Designing a nanobody against an actinomycete AAA family ATPase

An aspartate at the end of a loop, with a glutamate beside it where a strand begins, marked this site on an AAA family ATPase from Actinomycetes. The binder was a nanobody, a single antibody domain with three binding loops (CDR1 to CDR3) on a framework. Nothing was tested in an assay: all structures and all effects on binding were a model's predictions.

Target sequence: MDYPSPLPFRRNAPLPVRRIEELGVEPADRRRWPATIPAVRNVLDQGLDLERLTVIVGENGSGKSTLVEAIAEAYGLNPEGGTHNARHSTQRTESGLAENLKLIRAGGASRKGVFLRAETMHGHFAYLDSIADQNTASDRNNFQSHGESFIEYFSHRSRINGLWIFDEAESALSFNGCLLLMAQVTRLLEDGCQVIMSTHSPLLASLAGADSPVDETMILQLDDFGIHHKEYDDLALVQDWRRFLEEPGGYLRHLI

Starting nanobody: QVQLQESGGGLVQPGGSLRLSCAASGSIFKAYRMGWYRQPPGKQREWVATINSSGKTYYADSVKGRFAISRDNAKNTVYLQMNDLKPEDTAVYYCNAKEKGASSWGQGTQVTVSS

Predicted complex (target, then binder):
């Protein structure tokens, strides 16, 4: 088994998906879900440019997972998560949005990719637990650290240079697990990979923030009015957490 | 850490234009992500525009279509062209430079849009 060499000079590698647009021969009906979601309509109407690191934030129902799943499916990745779409996969995304999308890639870009999602991370823990069941006491200890173990597995076994898509992958991780994931994502970006990440985490979103080691970043905030370009410090998520942590009493008094 | 100096602020009537400049000291300016922020009176600082090292630009919704950020790597300078100015654009404007592990801010330049 050949180990790929590190790619120290791939910082400007071409983007597997530099833009998404509506596929002109398959227009989506704006009256039907998912095109009724404002963010989805924005993409269908105007297209959306992507960056080396694109972070997508927003509340549930804003279209984050719908967009990320559709991009993954249109790129040829298994909608349940993983690498290239297997021929035997029977599951497609419920939205059907991928059928209406055209992915524009930069010339010479990789066609490889990985889709990591909350459900996939959970299944990996269940799988790891199942193969460790030879020792029940050991299984309980392993289960408590599965988030950190998965990050180690990820870092040592996956060397795919291409598009990485994360759909709230942090949901199974401790604070330290999130920091380790952030380090791994930074390494992917330095190696020339492209990352699309939907998240609720101000930790993960900070990868596109002012102090990020990555320059080619973009943050999209999705809400009831569509898609908005933001910097990290202007995210509603970040501002709400900062105000709360600075003066918790200001919020707690309003609960009564 | 790079030193930044803003200029070009002033008093302007609504509908007018201003061009802000931010001169950066240092020899590796082109590797920096550059941005403009503003702090309106009595409010927190808010993001206005960003230009990354490859020249790609992003704008806050409130200024999109009216403001244009640009960079001149030969002169180590970032510009903010502000057109169709509104009273809501009144603020101290700050230049920001970011490179891996380092963030620098200018001292700010006052822009006042008076009706």
């Amino acid at each position: 088994m050949d180990y790929p060499s590190p790619l120290p000079f791939r910082r400007n590698a071409p983007l597997p998906v530099r833009r998404i647009e509506e596929l002109g021969v398959e227009p989506a009906d704006r009256r039907r879900w998912p095109a009724t979601i404002p963010a989805v309509r924005n993409v269908l109407d105007q297209g959306l440019d992507l960056e080396r690191l694109t972070v997508i934030v927003g509340e549930n129902g804003s279209g984050k997972s719908t967009l990320v799943e559709a991009i993954a499916e249109a790129y040829g990745l298994n909608p349940e998560g993983g690498t290239h779409n297997a021929r035997h996969s029977t599951q497609r995304t419920e939205s059907g949005l991928a059928e209406n999308l055209k992915l524009i890639r930069a010339g010479g870009a990789s066609r490889k990719g990985v889709f990591l999602r909350a459900e996939t991370m959970h299944g990996h823990f269940a799988y790891l637990d199942s193969i460790a069941d030879q020792n029940t006491a050991s299984d309980r200890n392993n289960f408590q650290s599965h988030g950190e173990s998965f990050i180690e597995y990820f870092s040592h076994r996956s060397r795919i240079n291409g598009l990485w898509i994360f759909d709230e992958a942090e949901s199974a991780l401790s604070f330290n697990g999130c920091l380790l994931l952030m380090a791994q994502v930074t390494r992917l970006l330095e190696d020339g990979c492209q990352v699309i990440m939907s998240t609720h985490s101000p930790l993960l979103a900070s990868l596109a923030g002012a102090d990020s080691p990555v320059d080619e970043t973009m943050i999209l905030q999705l809400d009831d009015f569509g898609i908005h370009h933001k910097e990290y410090d202007d995210l509603a998520l970040v501002q709400d957490w900062r105000r709360f942590l600075e003066e918790p009493g200001g919020y707690l008094r309003h609960l009564i | 850490q790079v030193q930044l100096q803003e200029s070009g602020g002033g008093l302007v009537q609504p509908g007018g234009s201003l061009r802000l400049s931010c001169a950066a000291s240092g020899s590796i300016f082109k590797a920096y992500r550059m941005g403009w922020y503003r702090q309106p009176p009595g409010k927190q600082r808010e993001w206005v525009a960003t230009i990354n090292s490859s020249g790609k630009t992003y704008y806050a919704d409130s200024v999109k279509g009216r403001f244009a950020i640009s960079r001149d790597n030969a002169k180590n300078t970032v510009y903010l062209q502000m057109n169709d100015l509104k009273p809501e654009d009144t603020a101290v404007y700050y230049c920001n430079a970011k490179e891996k592990g380092a963030s620098s801010w200018g001292q700010g330049t006052q822009v006042t849009v008076s009706s």

Numbering runs sequentially along each chain rather than following an antibody scheme, and all mutations were in the binder. At the start, binder Arg33 reached the backbone of that aspartate, the target's Asp215, and formed a salt bridge with its Glu231. CDR2 lay against the target's Glu51, and framework Trp47 rested on the target's His229 to Glu231.

1. The first candidate was Lys56Arg, in CDR2. The lysine had hydrogen-bonded to the backbone of the target's Leu50 and packed against Glu51. The variant was predicted to bind more strongly, and it became the running best. Arginine made the same contacts, so they did not explain the gain, although its broad, flat guanidinium group may have suited this acidic loop.

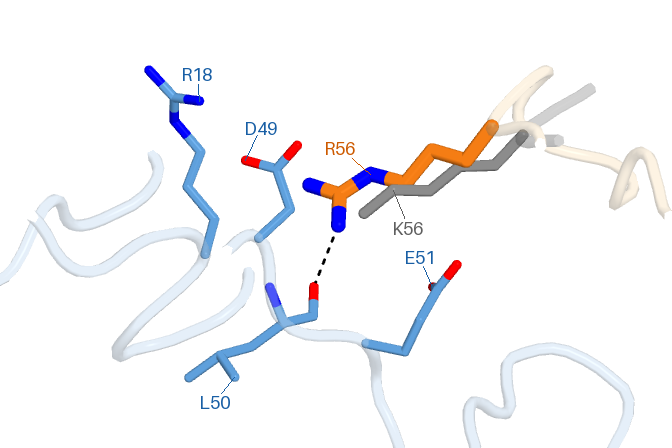
Lys56Arg near target Arg18, Asp49, Leu50 and Glu51, with the old side chain gray, the new one orange and target residues blue. These views use one predicted model apiece and draw its polar contacts as dashes; the text counts only contacts that most of the models share.

2. Next came Ser53Lys + Ser54Gly + Gly101Arg. Ser53 had grazed the target's Asp215 and Glu216, Ser54 had no steady partner, and Gly101 had a backbone-to-backbone hydrogen bond with the target's Ser212. These mutations were predicted to weaken binding and were dropped. Lys53 formed a salt bridge with Asp215, Gly54 stayed free, and Arg101 merely brushed the target's Asp211. Losing the backbone bond may have outweighed the new charge pair, but no mutation was tested alone.

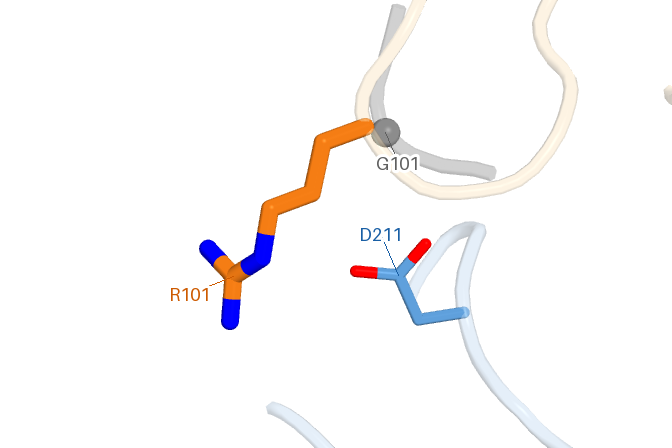
Gly101Arg near target Asp211, with the old binder laid onto the new pose.

3. Lys98Arg + Glu99Arg + Gly101Arg all fell in CDR3. Lys98 had hydrogen-bonded to the target backbone at Gly209, Ser212 and Val214, Glu99 had no steady contact, and Gly101 had its bond to Ser212. The predicted outcome against the running best was a large gain, and all three were carried forward. Arg98 bonded to the target's Thr217 and the backbone of Ala208 and Gly209, and formed a salt bridge with Glu231. Arg99 paired with Asp215. Arg101 kept the Ser212 bond, packed on Pro213 and paired with Glu190. Binder Arg33 also gained a salt bridge to Glu216. Matching positive charges to an acidic surface was the likely reason, though the credit belonged to the set: Arg101 had found no such partner in candidate 2.

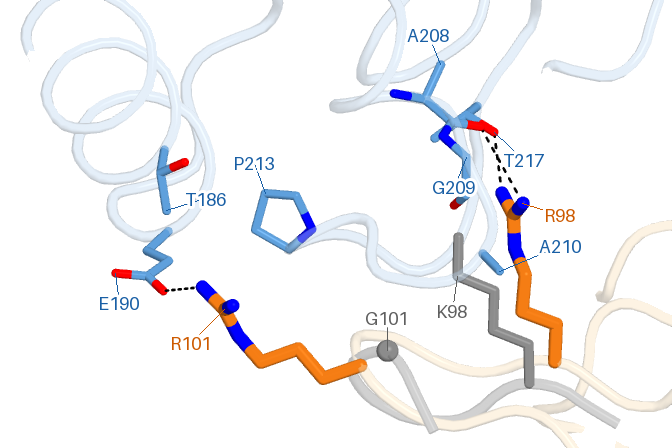
Lys98Arg and Gly101Arg among target residues including Glu190, Ala208, Gly209, Pro213 and Thr217.

4. Arg33Tyr + Tyr59His + Lys100Trp touched all three loops. Arg33 had paired with the target's Glu216 and Glu231, Tyr59 had skimmed its His229, and Lys100 had lain on its Pro213 and Val214. In this binder, the mutations sharply reduced predicted binding and were discarded. Trp100 packed against the target's Arg11, Thr186, Glu190 and Val214, but Tyr33 only rested on Glu216, His59 had no steady partner, and binder Ser53 lost its bonds to Glu216. Extra packing apparently could not repay the lost polar contacts.

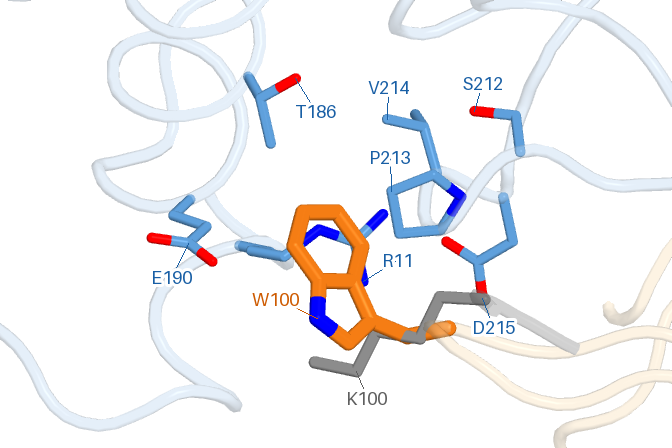
Lys100Trp among target residues including Arg11, Thr186, Glu190 and Val214.

5. Asn52Arg + Arg98Asn + Ala102Met followed. Asn52 had hydrogen-bonded to the target's Glu51 and packed on Glu216, Arg98 had linked the target's backbone to its Glu231, and Ala102 had hardly met its Ala210. As modelled, this variant seemed to bind far less strongly than the running best. It could not be placed reliably, so its contacts were unknown. A short, neutral Asn98 was one suspect, and crowding by Arg52 another.

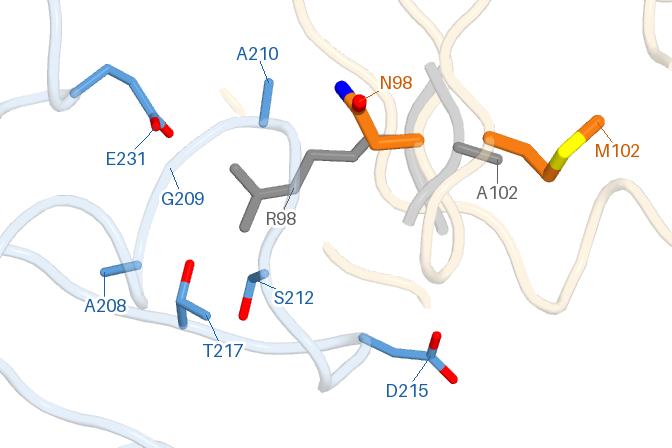
Arg98Asn and Ala102Met near target Ala208 to Ala210, Thr217 and Glu231, with the variant laid onto the earlier pose.

6. Arg56Lys restored the original residue. By now Arg56 formed salt bridges with the target's Asp49 and Glu51 and bonded to the backbone of Leu50 and Arg18, despite the latter's like charge. The variant was predicted to bind less strongly, so arginine stayed. Lys56 held only Asp49, and binder Arg98 lost its salt bridge to Glu231. Together with candidate 1, this suggested that charge alone was not enough: guanidinium can serve more partners at once than an amino group.

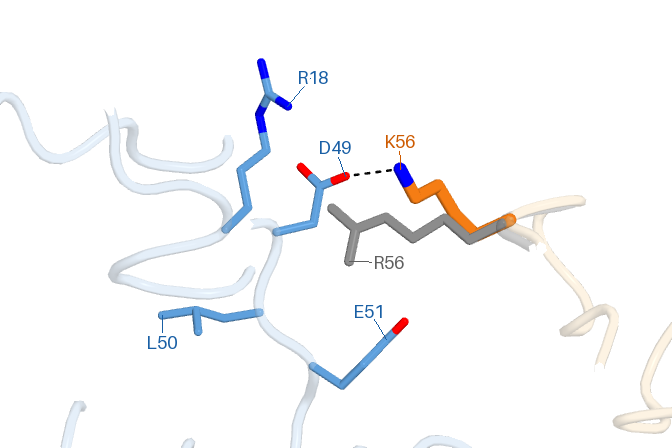
Arg56Lys near target Arg18, Asp49, Leu50 and Glu51.

7. Tyr59Gly removed a ring that had only grazed the target's His229. The mutation was predicted to weaken binding and was not kept. Gly59 had no steady contact, binder Asp61 stopped packing on the target's His228, and the Arg98 salt bridge to Glu231 disappeared. The tyrosine may have mattered indirectly, by supporting the binder's local structure.

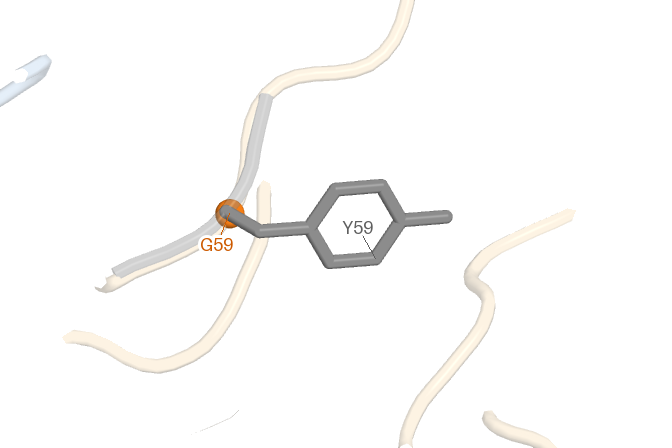
Tyr59Gly, with no target residue close enough to be drawn.

8. In Lys30Ser + Asn52Thr + Ser54Lys, only Asn52 had been in steady contact, with the target's Glu51 and Glu216. The computed outcome, compared with the running best, was a large loss. Thr52 still packed on Glu216 but missed the Glu51 hydrogen bond, Lys54 just brushed Glu216, and Ser30 remained free. Binder Arg56 also lost its salt bridge with Asp49. CDR2 had plausibly loosened its hold on that acidic loop.

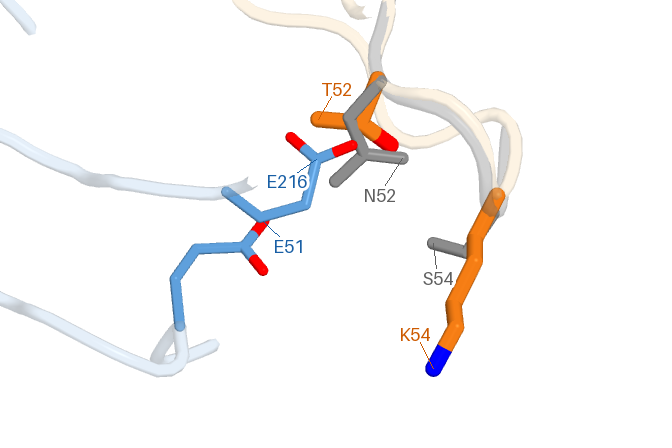
Asn52Thr and Ser54Lys near target Glu51 and Glu216.

9. Asn52Lys + Tyr58Asn + Arg98Thr replaced both residues that hydrogen-bonded to the target's Glu51, along with the arginine that paired with its Glu231. Tyr58 had also packed on the target's Met218 and His229. In this binder, the mutations greatly reduced modelled binding. No dependable pose emerged, perhaps because CDR2 and CDR3 lost their anchors together.

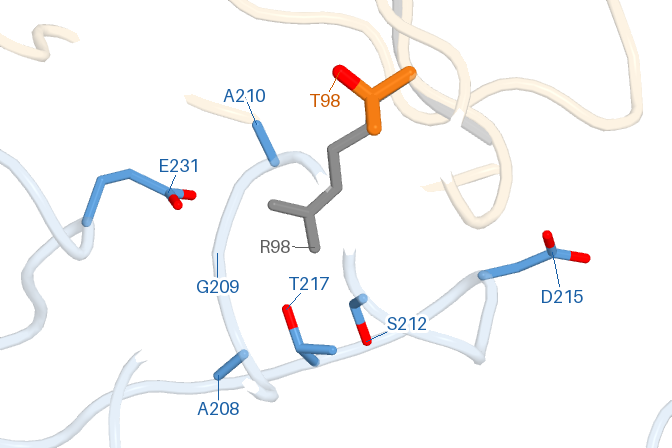
Arg98Thr near target Ala208 to Ala210, Thr217 and Glu231, with the variant laid onto the earlier pose.

10. Arg56Thr changed only the residue spanning the target's Asp49, Leu50 and Glu51. The variant appeared in the prediction to bind far less strongly than the running best, and its position on the target was uncertain. This single mutation completed a series of arginine, then lysine, then threonine, suggesting that both reach and positive charge counted here.

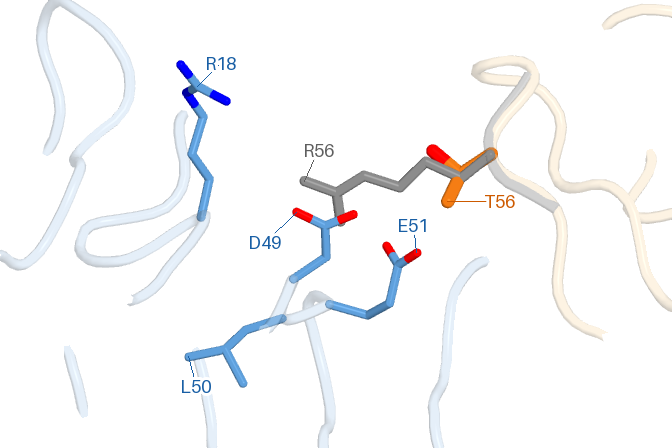
Arg56Thr near target Arg18, Asp49, Leu50 and Glu51, with the variant laid onto the earlier pose.

11. Ser53Leu + Tyr58Leu + Arg101Tyr altered residues that had made polar contacts with the target's Glu216, Glu51 and Glu190, respectively. The variant was expected to bind much less strongly and was set aside. The model found no convincing arrangement for it. Leucine side chains cannot hydrogen-bond and tyrosine cannot form a salt bridge, so those carboxylates may have been left poorly partnered.

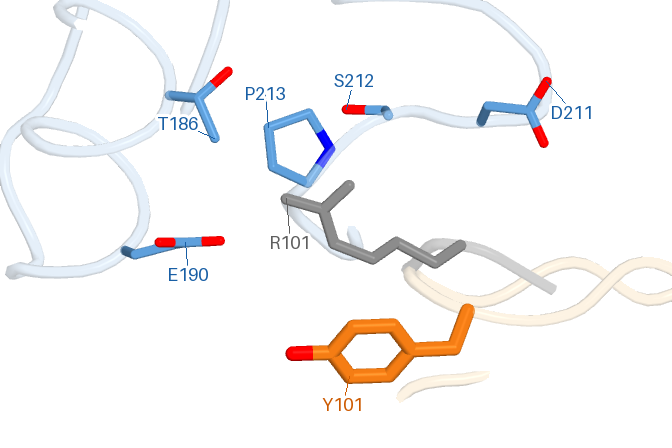
Arg101Tyr near target Thr186, Glu190 and Asp211 to Pro213, with the variant laid onto the earlier pose.

12. Asn52Phe + Ser53Arg + Tyr58Phe were all in CDR2, where Asn52 and Tyr58 had bonded to the target's Glu51, and Ser53 to its Glu216. They were predicted to weaken binding greatly. The pose shifted: Phe52 packed on Glu51 and Glu216, Phe58 lay on the target's Asp49 and Met218, and Arg53 paired with Asp215. Binder Arg45 gained a salt bridge to the target's Asp234, but Arg33 lost Glu216 and Trp47 lost some packing. New charge pairs seemingly did not compensate for the missing hydrogen bonds and altered fit.

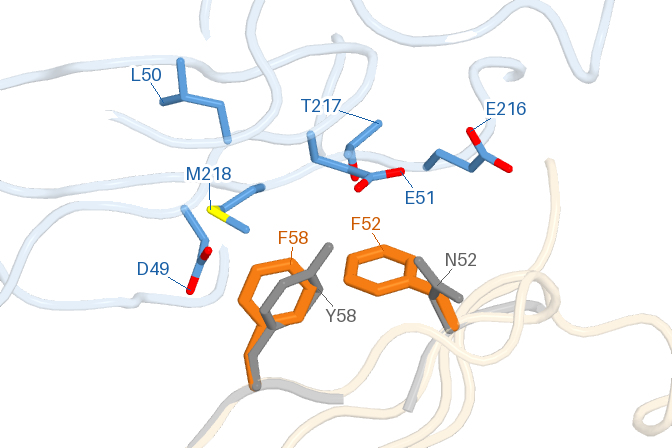
Tyr58Phe and Asn52Phe near target Asp49, Glu51, Glu216 and Met218, with the old binder laid onto the new pose.

13. Arg33Tyr + Thr50Ser + Arg56Asp changed the arginines facing the target's Glu216 and Glu231 and its Asp49 and Glu51, plus a threonine that scarcely reached Glu231. The expected outcome against the running best was a large loss, with no trustworthy pose. Asp56 would have put negative charge beside carboxylates, and repulsion probably compounded the removal of salt bridges.

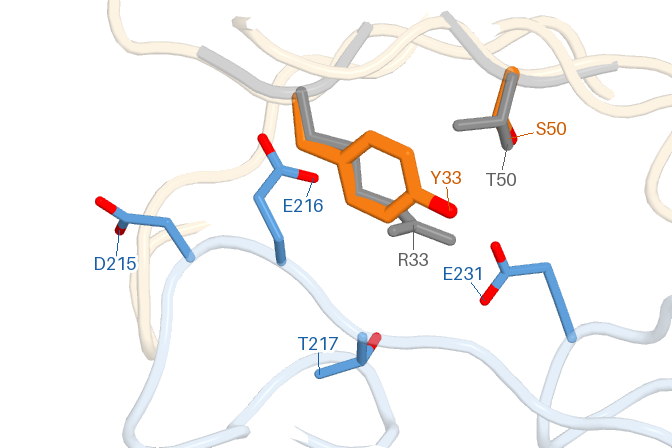
Arg33Tyr and Thr50Ser near target Asp215 to Thr217 and Glu231, with the variant laid onto the earlier pose.

14. Tyr59Arg replaced the tyrosine at the edge of the target's His229. In this binder, it reduced predicted binding and was dropped. Arg59 made the same faint contact. Binder Arg33 gained a hydrogen bond to Thr217, but Arg33, Arg98 and Arg99 lost salt bridges to the target's Glu216, Glu231 and Asp215, respectively. As with glycine, the effect looked indirect, and added charge without a partner brought no benefit.

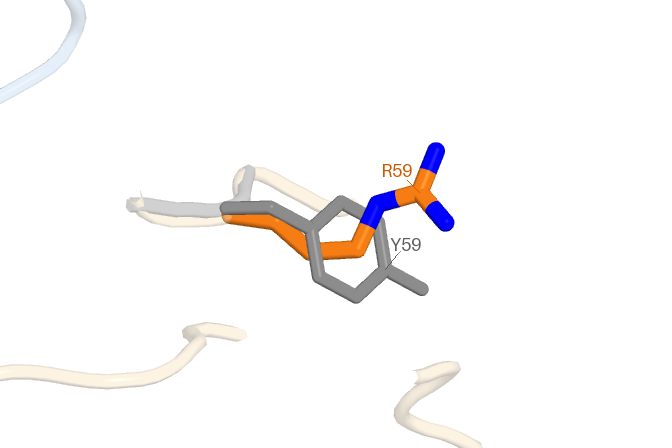
Tyr59Arg, with no target residue close enough to be drawn.

The best design overall was candidate 3, carrying Lys56Arg + Lys98Arg + Glu99Arg + Gly101Arg. It was predicted to bind far more strongly than the start, and its interface was modelled with confidence.

Final nanobody: QVQLQESGGGLVQPGGSLRLSCAASGSIFKAYRMGWYRQPPGKQREWVATINSSGRTYYADSVKGRFAISRDNAKNTVYLQMNDLKPEDTAVYYCNARRKRASSWGQGTQVTVSS

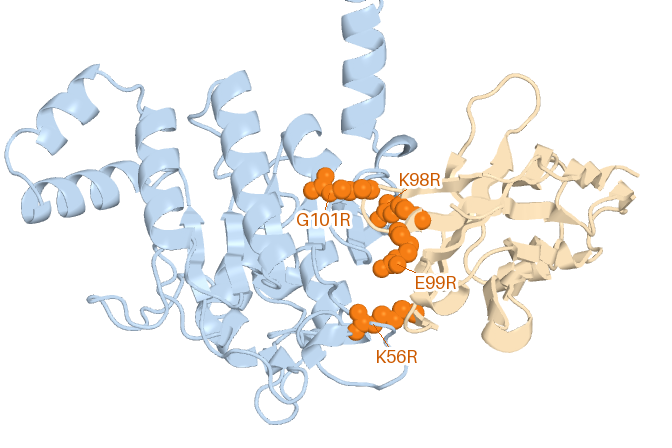
The whole final complex, with the target pale blue, the binder pale orange and side chains that differ from the start as orange spheres.

The predictions favored arginines placed directly opposite the target's carboxylates. The clearest case was binder position 56, facing Asp49 and Glu51. Arg33 and Arg98 shared the target's Glu231, with Arg33 also holding Glu216, while Arg99 met Asp215 and Arg101 met Glu190, although these positions were changed only in combinations. Between the charges, the favored design kept neutral hydrogen-bond donors: Asn52 and Tyr58 for the target's Glu51, and Ser53 for its Glu216. Binder Trp47 and Lys100 supplied packing, and Tyr59 was worth keeping despite its faint contact. The predictions argued against short or acidic residues at 56, hydrophobic replacements for polar partners, and positive charge added at the expense of existing hydrogen bonds or with nothing to pair with.